# A minibinder against the Nu1 terminase subunit

The target was the Nu1 subunit of terminase, a phage DNA packaging protein from Roseobacteraceae.

Target sequence: MEEIARLLKLTPRRVQQLAEEGVIPKSARGKYKITEAVQGYIGYLQTKVQAPQGESKNALNEARVRKTVAEAEIAEMEAAKMRGDLVDADEMREALGVVVSEIRANLLRNVPTRIASRAKSERKESAIKAIAKDEISLSLRRLSETDPNDLVGVS

Starting binder: QAITYEEFRELAARLDPIAAGFAWLLYVVSYIFERFSAGSPEQREQFRRALRDFFRRVEEEER

Computed backbone of the complex, before any changes:
């Protein structure tokens, strides 16, 4: 309630009055959705502007209504984007962690283990170097064949 | 136009393993920016161009 009152520059009592009049809808949990509260209040203000003129200036009033509706739609799209950006920031950090873990598993666990296993029966430095280059190359190829969408999850 | 993973896979398959690994790192950065709408639209477009230019340059050097 206080958040919506602050957003609309109204007192908490005024928000309650508008909700009782049916201007601002209440949610099932007794709380207000910001988008619906803003749209309800804008609709209320539009009604107050139009009431005394009736149908004698319909073209101008219709243009003003279309402008207000377009402005409300833009605000809704911006609010939805902000909500998505906030949620995405936490998910972005987790996704980066998964990517780093995959790189570590490929290069720092799998490659040394496979090099050690293959190289322990070799005596020539050139053969050991060839094994290391081969295992590093294979690991990088396998990494490049990993779909980050499968690695991180949701598409 | 962002590069899809299928397009990336086809391009990377033509690279040596080291170039493919670095291409994958670049692709992952681009993928993260696109998926989470990170950065400005202009920054995301710069990444798309850089990735396509990387593949073009590497293919030219291999010939």
């Amino acid at each position: 309630m206080e958040e919506i009152a602050r957003l609309l520059k109204l007192t908490p009592r005024r928000v309650q009055q508008l909700a009782e009049e049916g201007v601002i809808p209440k949610s099932a949990r007794g709380k207000y959705k910001i988008t619906e509260a803003v749209q309800g209040y804008i609709g209320y203000l539009q009604t107050k502007v139009q009431a005394p003129q009736g149908e004698s200036k319909n073209a101008l009033n219709e243009a003003r209504v279309r402008k207000t509706v377009a402005e409300a739609e833009i605000a809704e799209m911006e609010a939805a984007k902000m909500r998505g950006d906030l949620v995405d920031a936490d998910e972005m950090r987790e996704a980066l962690g998964v990517v780093v873990s995959e790189i570590r598993a490929n290069l720092l666990r799998n490659v040394p283990t496979r090099i050690a296993s293959r190289a322990k029966s070799e005596r020539k430095e050139s053969a050991i170097k060839a094994i290391a280059k081969d295992e590093i190359s294979l690991s990088l190829r396998r990494l490049s064949e990993t779909d980050p969408n499968d690695l991180v999850g949701v598409s | 136009q962002a590069i899809t993973y299928e397009e990336f896979r086809e391009l990377a398959a033509r690279l040596d393993p080291i170039a493919a690994g670095f291409a994958w790192l670049l692709y992952v950065v681009s993928y993260i920016f696109e998926r989470f709408s990170a950065g400005s639209p202009e920054q995301r477009e710069q990444f798309r161009r850089a990735l396509r230019d990387f593949f073009r340059r590497v293919e030219e050097e291999e010939r």

All structures and outcomes described here were predicted by computation, and none was measured experimentally.

## Helix 2 and its neighbors

The first design introduced p.Phe8Ile and p.Ile32Lys into the starting binder, the initial reference. Phe8 had grazed the target's Ser144, and Ile32 had rested on its Met92 and Leu96. The pair was predicted to destabilize the complex greatly. No reliable pose emerged, perhaps because lysine brought a charge to a nonpolar patch.

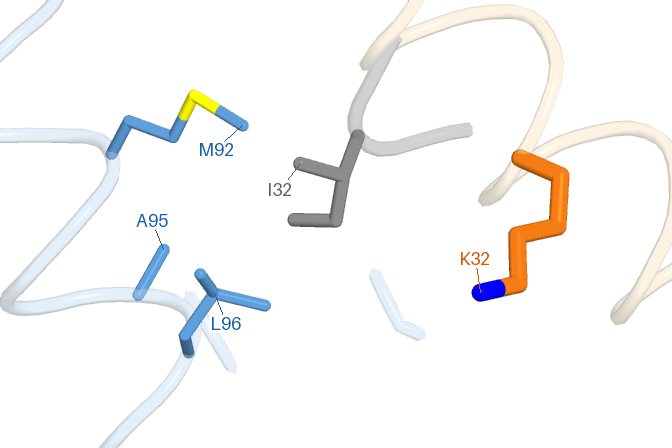
Binder p.Ile32Lys, overlaid on the earlier pose, by target Met92, Ala95 and Leu96, with the old side chain gray, the new orange and target residues blue. Throughout, dashed lines are the polar contacts of just the one model drawn; the text goes by what most predictions agree on, which may be fewer bonds.

Next came p.Phe33Met and p.Ala38Val. Phe33 had made no consistent target contact, while loop residue Ala38 had leaned on the target's Met92. Predicted binding was stronger, and this design became the reference. Met33 also lacked a stable partner and Val38 only brushed Met92, so the contacts left the gain unexplained.

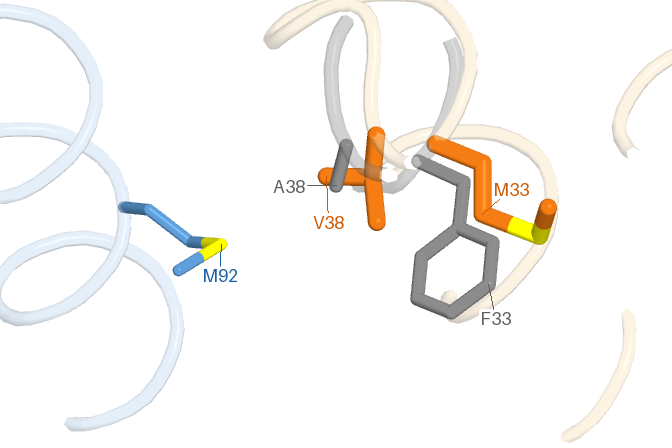
Binder p.Ala38Val and p.Phe33Met with target Met92.

The replacements p.Asp16Gln and p.Trp24Asn were made together. Asp16 had skimmed the target's Arg141; Trp24 had lain against its Ile103, Leu143 and Ser144 and hydrogen-bonded to the backbone of Leu143 and Thr146. Predicted binding was much weaker, with no dependable pose. Asparagine probably could neither fill the indole's space nor reach its backbone partners.

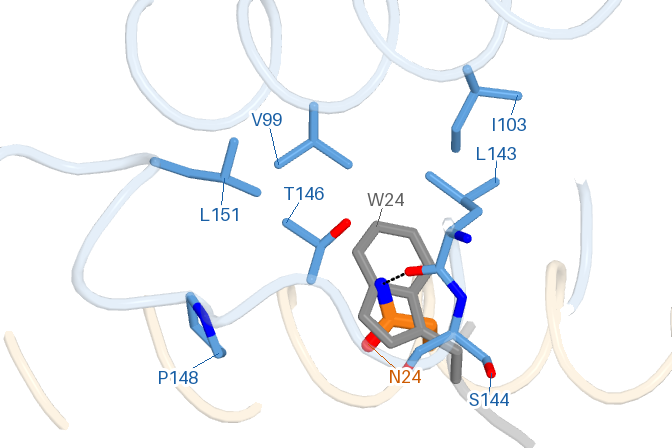
Binder p.Trp24Asn among target Val99, Ile103, Leu143, Ser144 and Thr146.

Another design combined p.Tyr5Pro and p.Phe36Ile. Tyr5 had covered target residues Thr146 to Pro148 and hydrogen-bonded to the Glu145 backbone, while Phe36 had met the target's Asp88, Glu91, Met92 and Ala95. A large destabilization was predicted, and the binder's placement became uncertain. Both positions lost broad rings, and proline may also have disturbed helix 1.

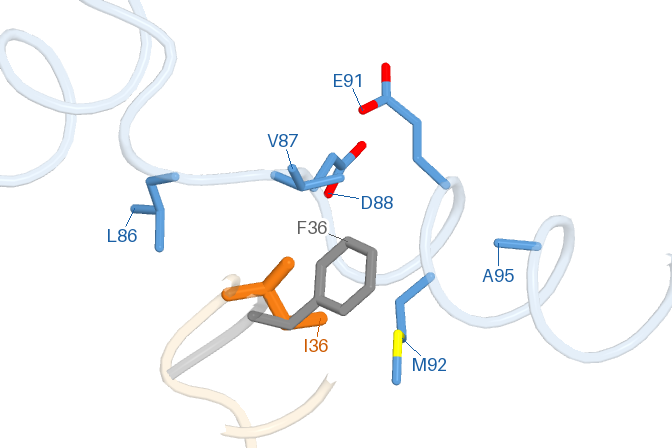
Binder p.Phe36Ile beside target Asp88, Glu91, Met92 and Ala95.

In the design with p.Tyr31Leu and p.Val38Ser, the outgoing tyrosine had contacted the target's Pro148 and Asn149, hydrogen-bonding to the latter; the valine had lightly touched its Met92. Predicted binding was far weaker, and no pose could be trusted. Leucine offered neither ring nor hydroxyl, a plausible cause, though serine may have contributed.

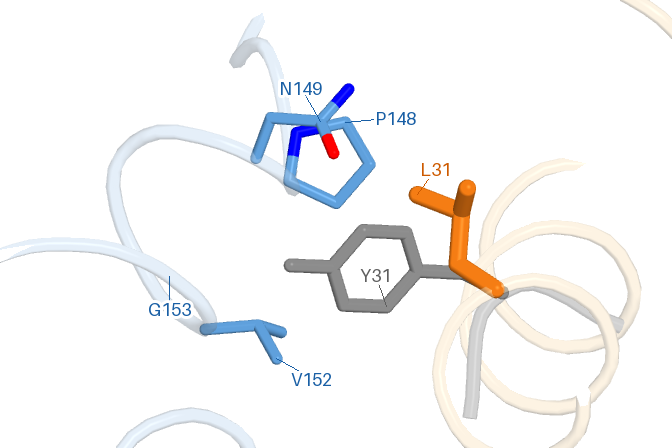
Binder p.Tyr31Leu near target Pro148 and Asn149.

## The target's Glu145–Asn149 stretch and Met92 patch

With p.Tyr5Arg and p.Ile18Gly, the binder exchanged the ring over target residues Thr146 to Pro148 and a side chain resting on the target's Leu140. Predicted binding was essentially unchanged, and the reference was kept. Arg5 retained the backbone hydrogen bond and formed a salt bridge with the target's Asp147. That may have offset the lost packing, including Gly18's fainter contact with Leu140.

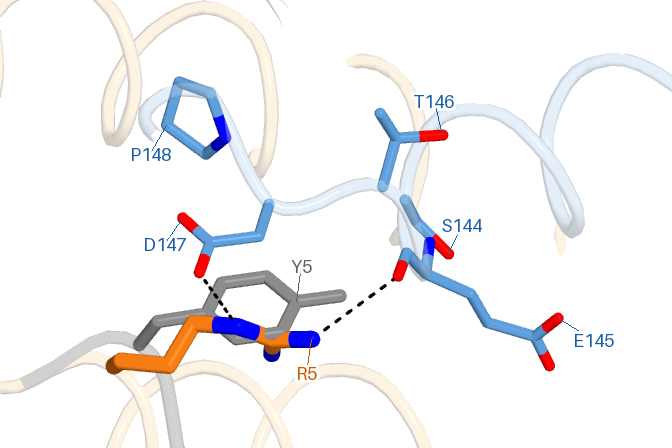
Binder p.Tyr5Arg along target Glu145, Thr146, Asp147 and Pro148.

The next design carried p.Tyr5Leu, p.Asp16Thr, p.Tyr31Gln and p.Arg35Lys. The tyrosines had together spanned target residues Glu145 to Asn149; Asp16 had grazed Arg141, and Arg35 had brushed Asn149 and the target's tail. The set was predicted to destabilize the complex. Leu5 reached only the target's Asp147, and Gln31 just skimmed its Asn149 and Val154. Lys35 hydrogen-bonded to the target's Gly153 backbone, apparently too little to compensate for two missing rings.

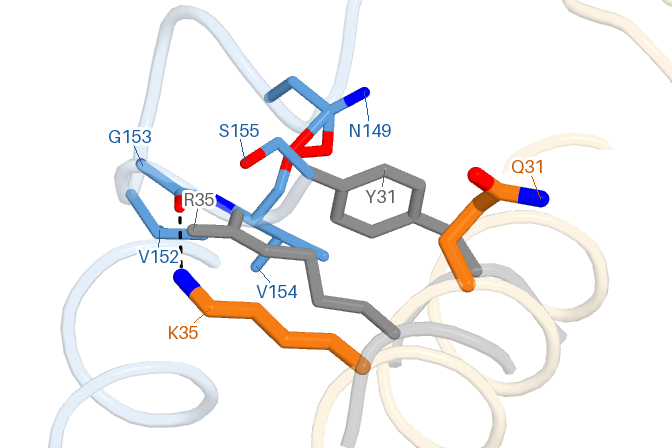
Binder p.Arg35Lys and p.Tyr31Gln by target Asn149, Gly153 and Val154, with the old binder overlaid on the new pose.

The pair p.Val38Ala and p.Phe47Val altered a light contact with the target's Met92 and a helix 3 residue with no regular target partner. Predicted stability stayed about level, so neither was adopted. Ala38 brushed Met92 as valine had, suggesting that the extra bulk mattered little.

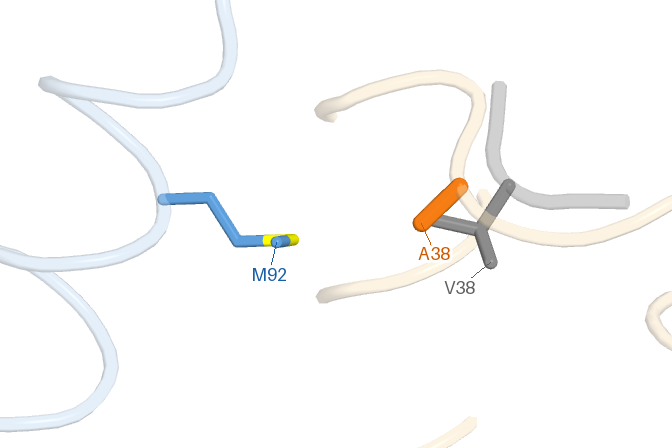
Binder p.Val38Ala next to target Met92.

Then p.Phe8Leu, p.Arg9Tyr, p.Ala20Glu and p.Ile32Ala were combined. On the target, Phe8 had grazed Ser144, Arg9 had lain on Glu145, Ala20 had skimmed Arg141 and Ser144, and Ile32 had rested on Met92. Predicted binding was much weaker, without a credible pose. Shortening residue 32 may have left a hydrophobic gap, although the other replacements could share the blame.

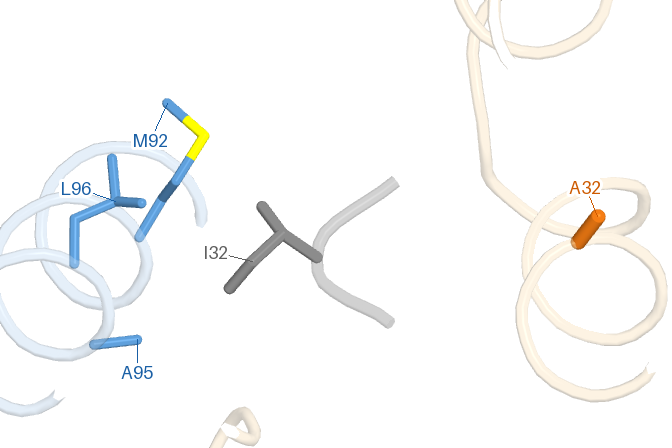
Binder p.Ile32Ala, overlaid on the earlier pose, by target Met92, Ala95 and Leu96.

A further design paired p.Tyr5Phe, at the ring hydrogen-bonded to the target's Glu145, with p.Ile32Leu, at the side chain on its Met92. It was predicted to stabilize the complex and became the reference. Phe5 lay along target residues Glu145 to Pro148 without the hydrogen bond, and Leu32 reached Met92, Ala95 and Leu96. The binder's Met33 and Val38 also settled onto Met92. A closer nonpolar fit was the likely benefit, though neither replacement was tested alone.

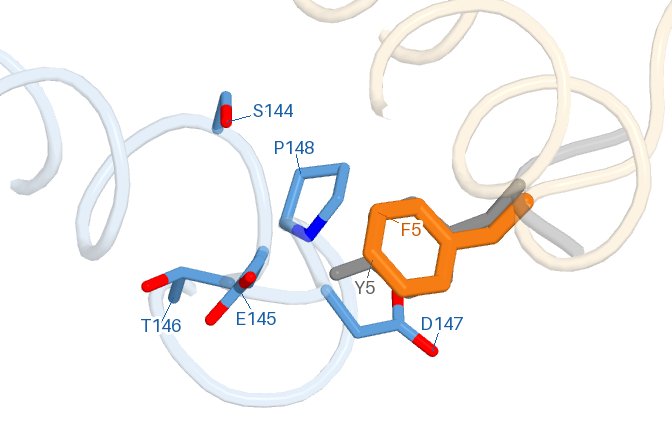
Binder p.Tyr5Phe along target Glu145, Thr146, Asp147 and Pro148.

## Aromatic contacts and the interface rim

The replacements p.Glu10Arg and p.Val29His changed one residue without a lasting target contact and another that grazed the target's Met92. Predicted binding hardly moved, and the reference stood. Arg10 found no partner and His29 remained marginal, as might be expected at the periphery.

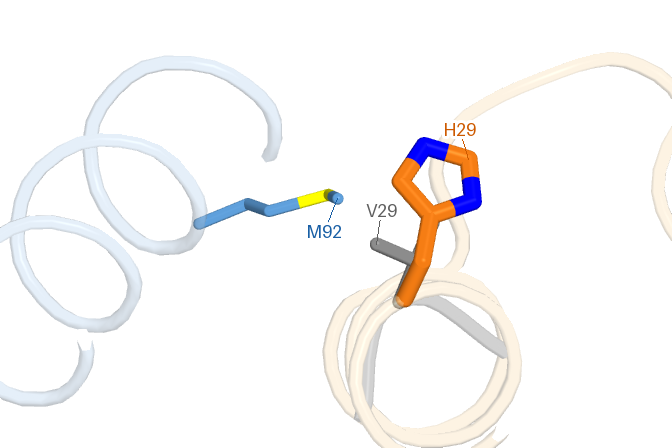
Binder p.Val29His near target Met92.

One design joined p.Phe5Leu, p.Phe8Leu, p.Pro17Ile and p.Tyr31Phe. On the target, Phe5 had covered Glu145 to Pro148, Phe8 had brushed Ser144, Pro17 had met Ser137, and Tyr31 had hydrogen-bonded to Asn149 beside Pro148. The complex was predicted to be greatly destabilized, and no convincing pose was found. Loss of the ring at 5 and the hydroxyl at 31 were plausible causes that could not be separated.

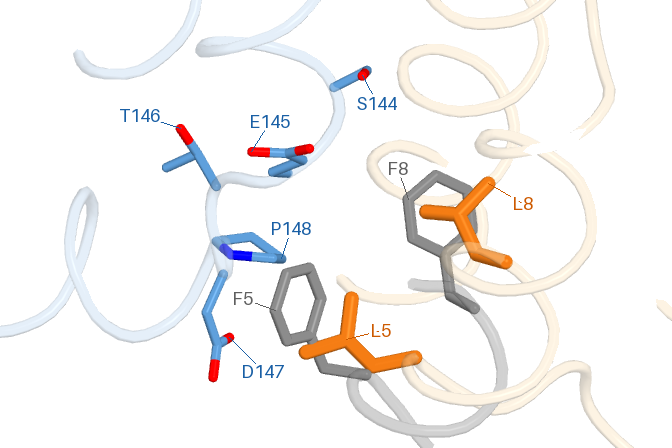
Binder p.Phe5Leu and p.Phe8Leu with target residues Ser144 to Pro148.

Next, p.Ala2Pro changed a residue with no consistent target contact, and p.Phe36Tyr the ring on the target's Glu91, Met92 and Ala95. The prediction showed no real change in stability, and neither was kept. Tyr36 met the same partners, suggesting room for a hydroxyl but no advantage from it.

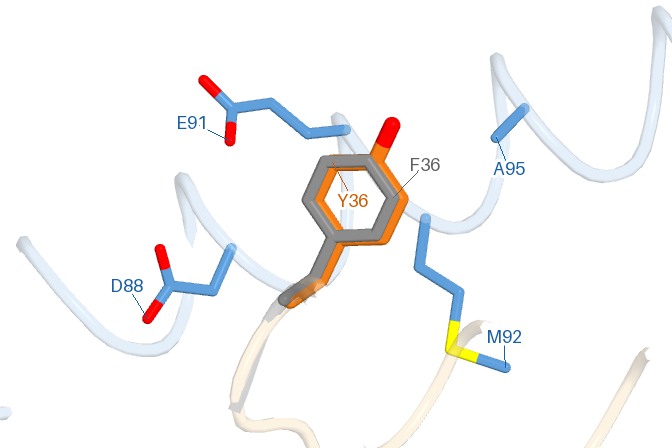
Binder p.Phe36Tyr beside target Glu91, Met92 and Ala95.

The design with p.Tyr31Asp and p.Val38Ile altered the binder's contacts with the target's Pro148 and Asn149 and with its Asp88 and Met92, respectively. Predicted binding was far weaker. Asp31 scarcely reached its partners, Ile38 kept only Met92, and the binder's Met33 lost its packing there. Aspartate was probably too short, and its charge ill suited to a proline surface.

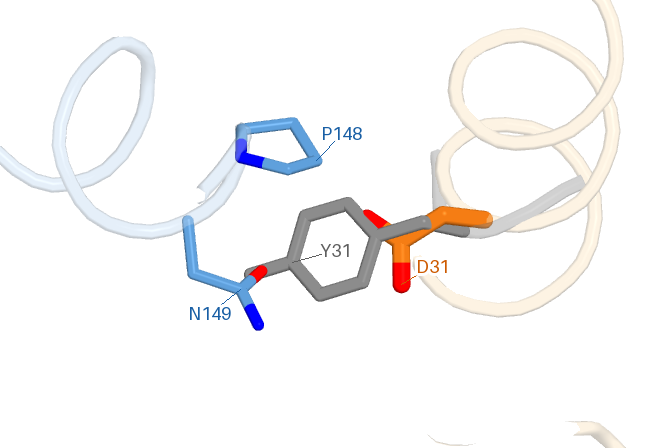
Binder p.Tyr31Asp near target Pro148 and Asn149.

## The two ends of helix 2

At the start of helix 2, p.Pro17Thr and p.Ile18Pro replaced residues that had rested on the target's Ser137 and grazed its Leu140, respectively. They were predicted to destabilize the complex. Thr17 gained packing on Leu140 and a hydrogen bond to the target's Arg141, but the binder's Leu32 lost target Ala95 and its Arg35 lost a bond to Gly153. Moving the proline may have shifted the helix.

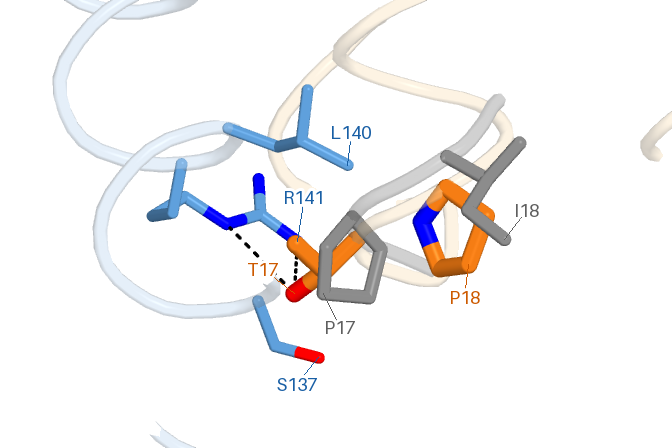
Binder p.Pro17Thr and p.Ile18Pro by target Ser137, Leu140 and Arg141.

Another design comprised p.Phe5Ile, p.Ala13Gly, p.Ala20Gly and p.Leu25Met. Phe5 had spanned target residues Glu145 to Pro148; on the target, both alanines had brushed Arg141, Ala20 also Ser144, and Leu25 Ile103. Predicted binding weakened sharply. Ile5 touched only the target's Asp147, as leucine had earlier, and the flexible glycines may have loosened both helices.

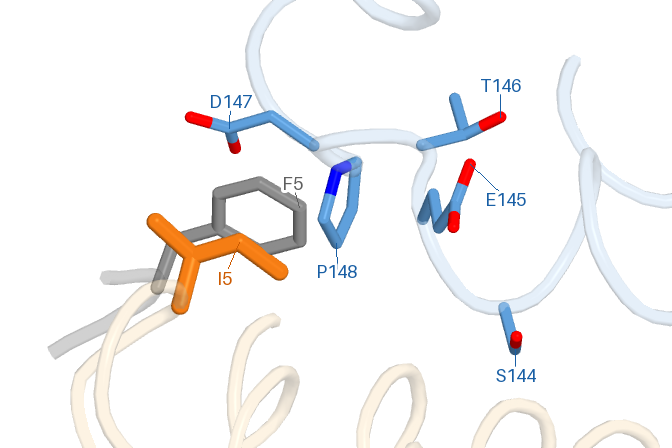
Binder p.Phe5Ile along target residues Ser144 to Pro148.

The set p.Glu7Gln, p.Leu11Arg, p.Asp16Gln and p.Gly21Ala followed. Of the old residues, only Asp16 had regularly touched the target, lightly at Arg141. Predicted binding was stronger, making this the new reference. Ala21 and the binder's Ile18 now pressed on the target's Leu140, while the other replacements added no contacts. Alanine's methyl group and helix preference were a plausible, though unisolated, explanation. The presence of Gln16 here also pointed to Asn24 as the cause of that earlier pair's loss.

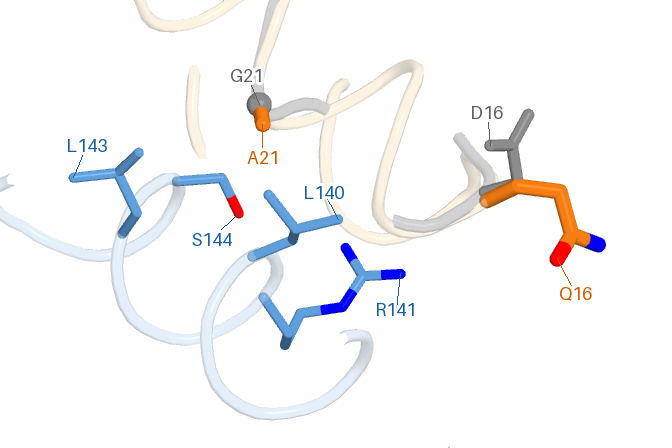
Binder p.Gly21Ala and p.Asp16Gln with target Leu140 and Arg141.

Then came p.Gln16Trp, p.Val28Trp, p.Met33Phe and p.Phe36Tyr. On the target, Gln16 had grazed Arg141, Val28 had met Val99 and Pro148, Met33 had touched Met92, and Phe36 had covered Glu91, Met92 and Ala95. Together they were predicted to destabilize the complex severely. Each new residue kept its predecessor's partners, so the contacts explained little. Crowding by Trp28 was one possibility, as the binder's Leu32 lost target Ala95.

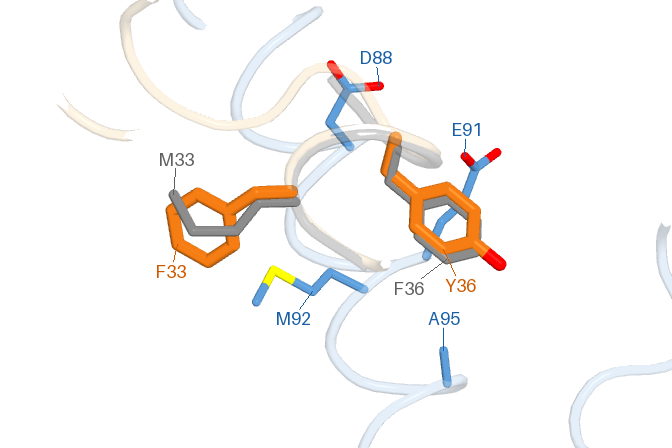
Binder p.Phe36Tyr and p.Met33Phe by target Glu91, Met92 and Ala95.

The replacements p.Ile18Met, p.Trp24Leu, p.Leu32Gly and p.Met33Phe ran along helix 2. On the target, Ile18 had met Leu140, Trp24 had filled the site around Ile103 and Leu143, Leu32 had reached Met92, Ala95, Leu96 and Val152, and Met33 had touched Met92. Predicted binding was much weaker, with no reliable pose. Shrinking residues 24 and 32 probably hollowed out the interface, and leucine could not supply tryptophan's hydrogen bonding.

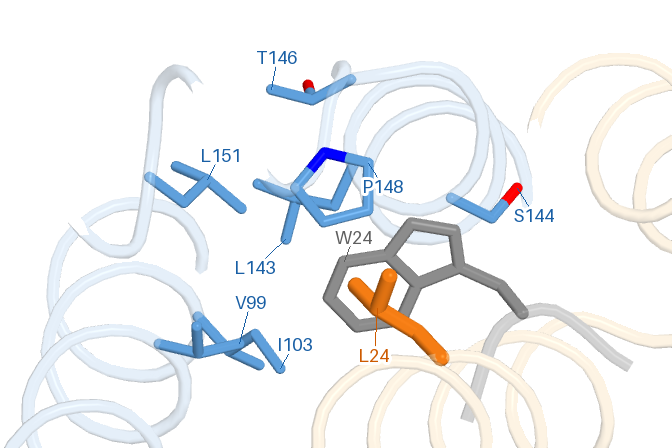
Binder p.Trp24Leu among target Val99, Ile103, Leu143, Thr146 and Leu151.

## The interface as a whole

The best design carried p.Tyr5Phe, p.Glu7Gln, p.Leu11Arg, p.Asp16Gln, p.Gly21Ala, p.Ile32Leu, p.Phe33Met and p.Ala38Val. Its interface was modelled with confidence, and its predicted binding was far stronger than the starting binder's.

Final binder: QAITFEQFRERAARLQPIAAAFAWLLYVVSYLMERFSVGSPEQREQFRRALRDFFRRVEEEER

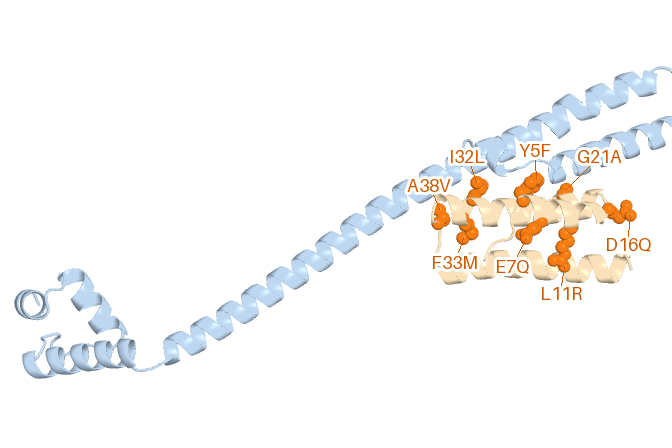
The final complex, with the target pale blue, the binder pale orange and side chains that differ from the start as orange spheres.

The predictions favored a largely nonpolar face on binder helix 2, anchored by side chains that also hydrogen-bonded. Trp24 filled the target site formed by Val99, Ile103, Leu143, Ser144 and Leu151 while bonding to its backbone, and Tyr31 paired a ring on Pro148 with a bond to Asn149. Every design replacing either had weaker predicted binding, though always alongside other changes.

The target's Met92 patch favored leucine at binder position 32 and an aromatic ring at 36, flanked by Met33 and Val38. Its Glu145–Pro148 stretch favored phenylalanine at position 5, where tyrosine or a salt-bridging arginine also served. Ala21 and Ile18 covered the target's Leu140.

The predictions disfavored designs with a charged or very small residue at 32, an aliphatic residue or proline at 5, or tryptophan at 28, as well as the one that moved the proline from 17 to 18.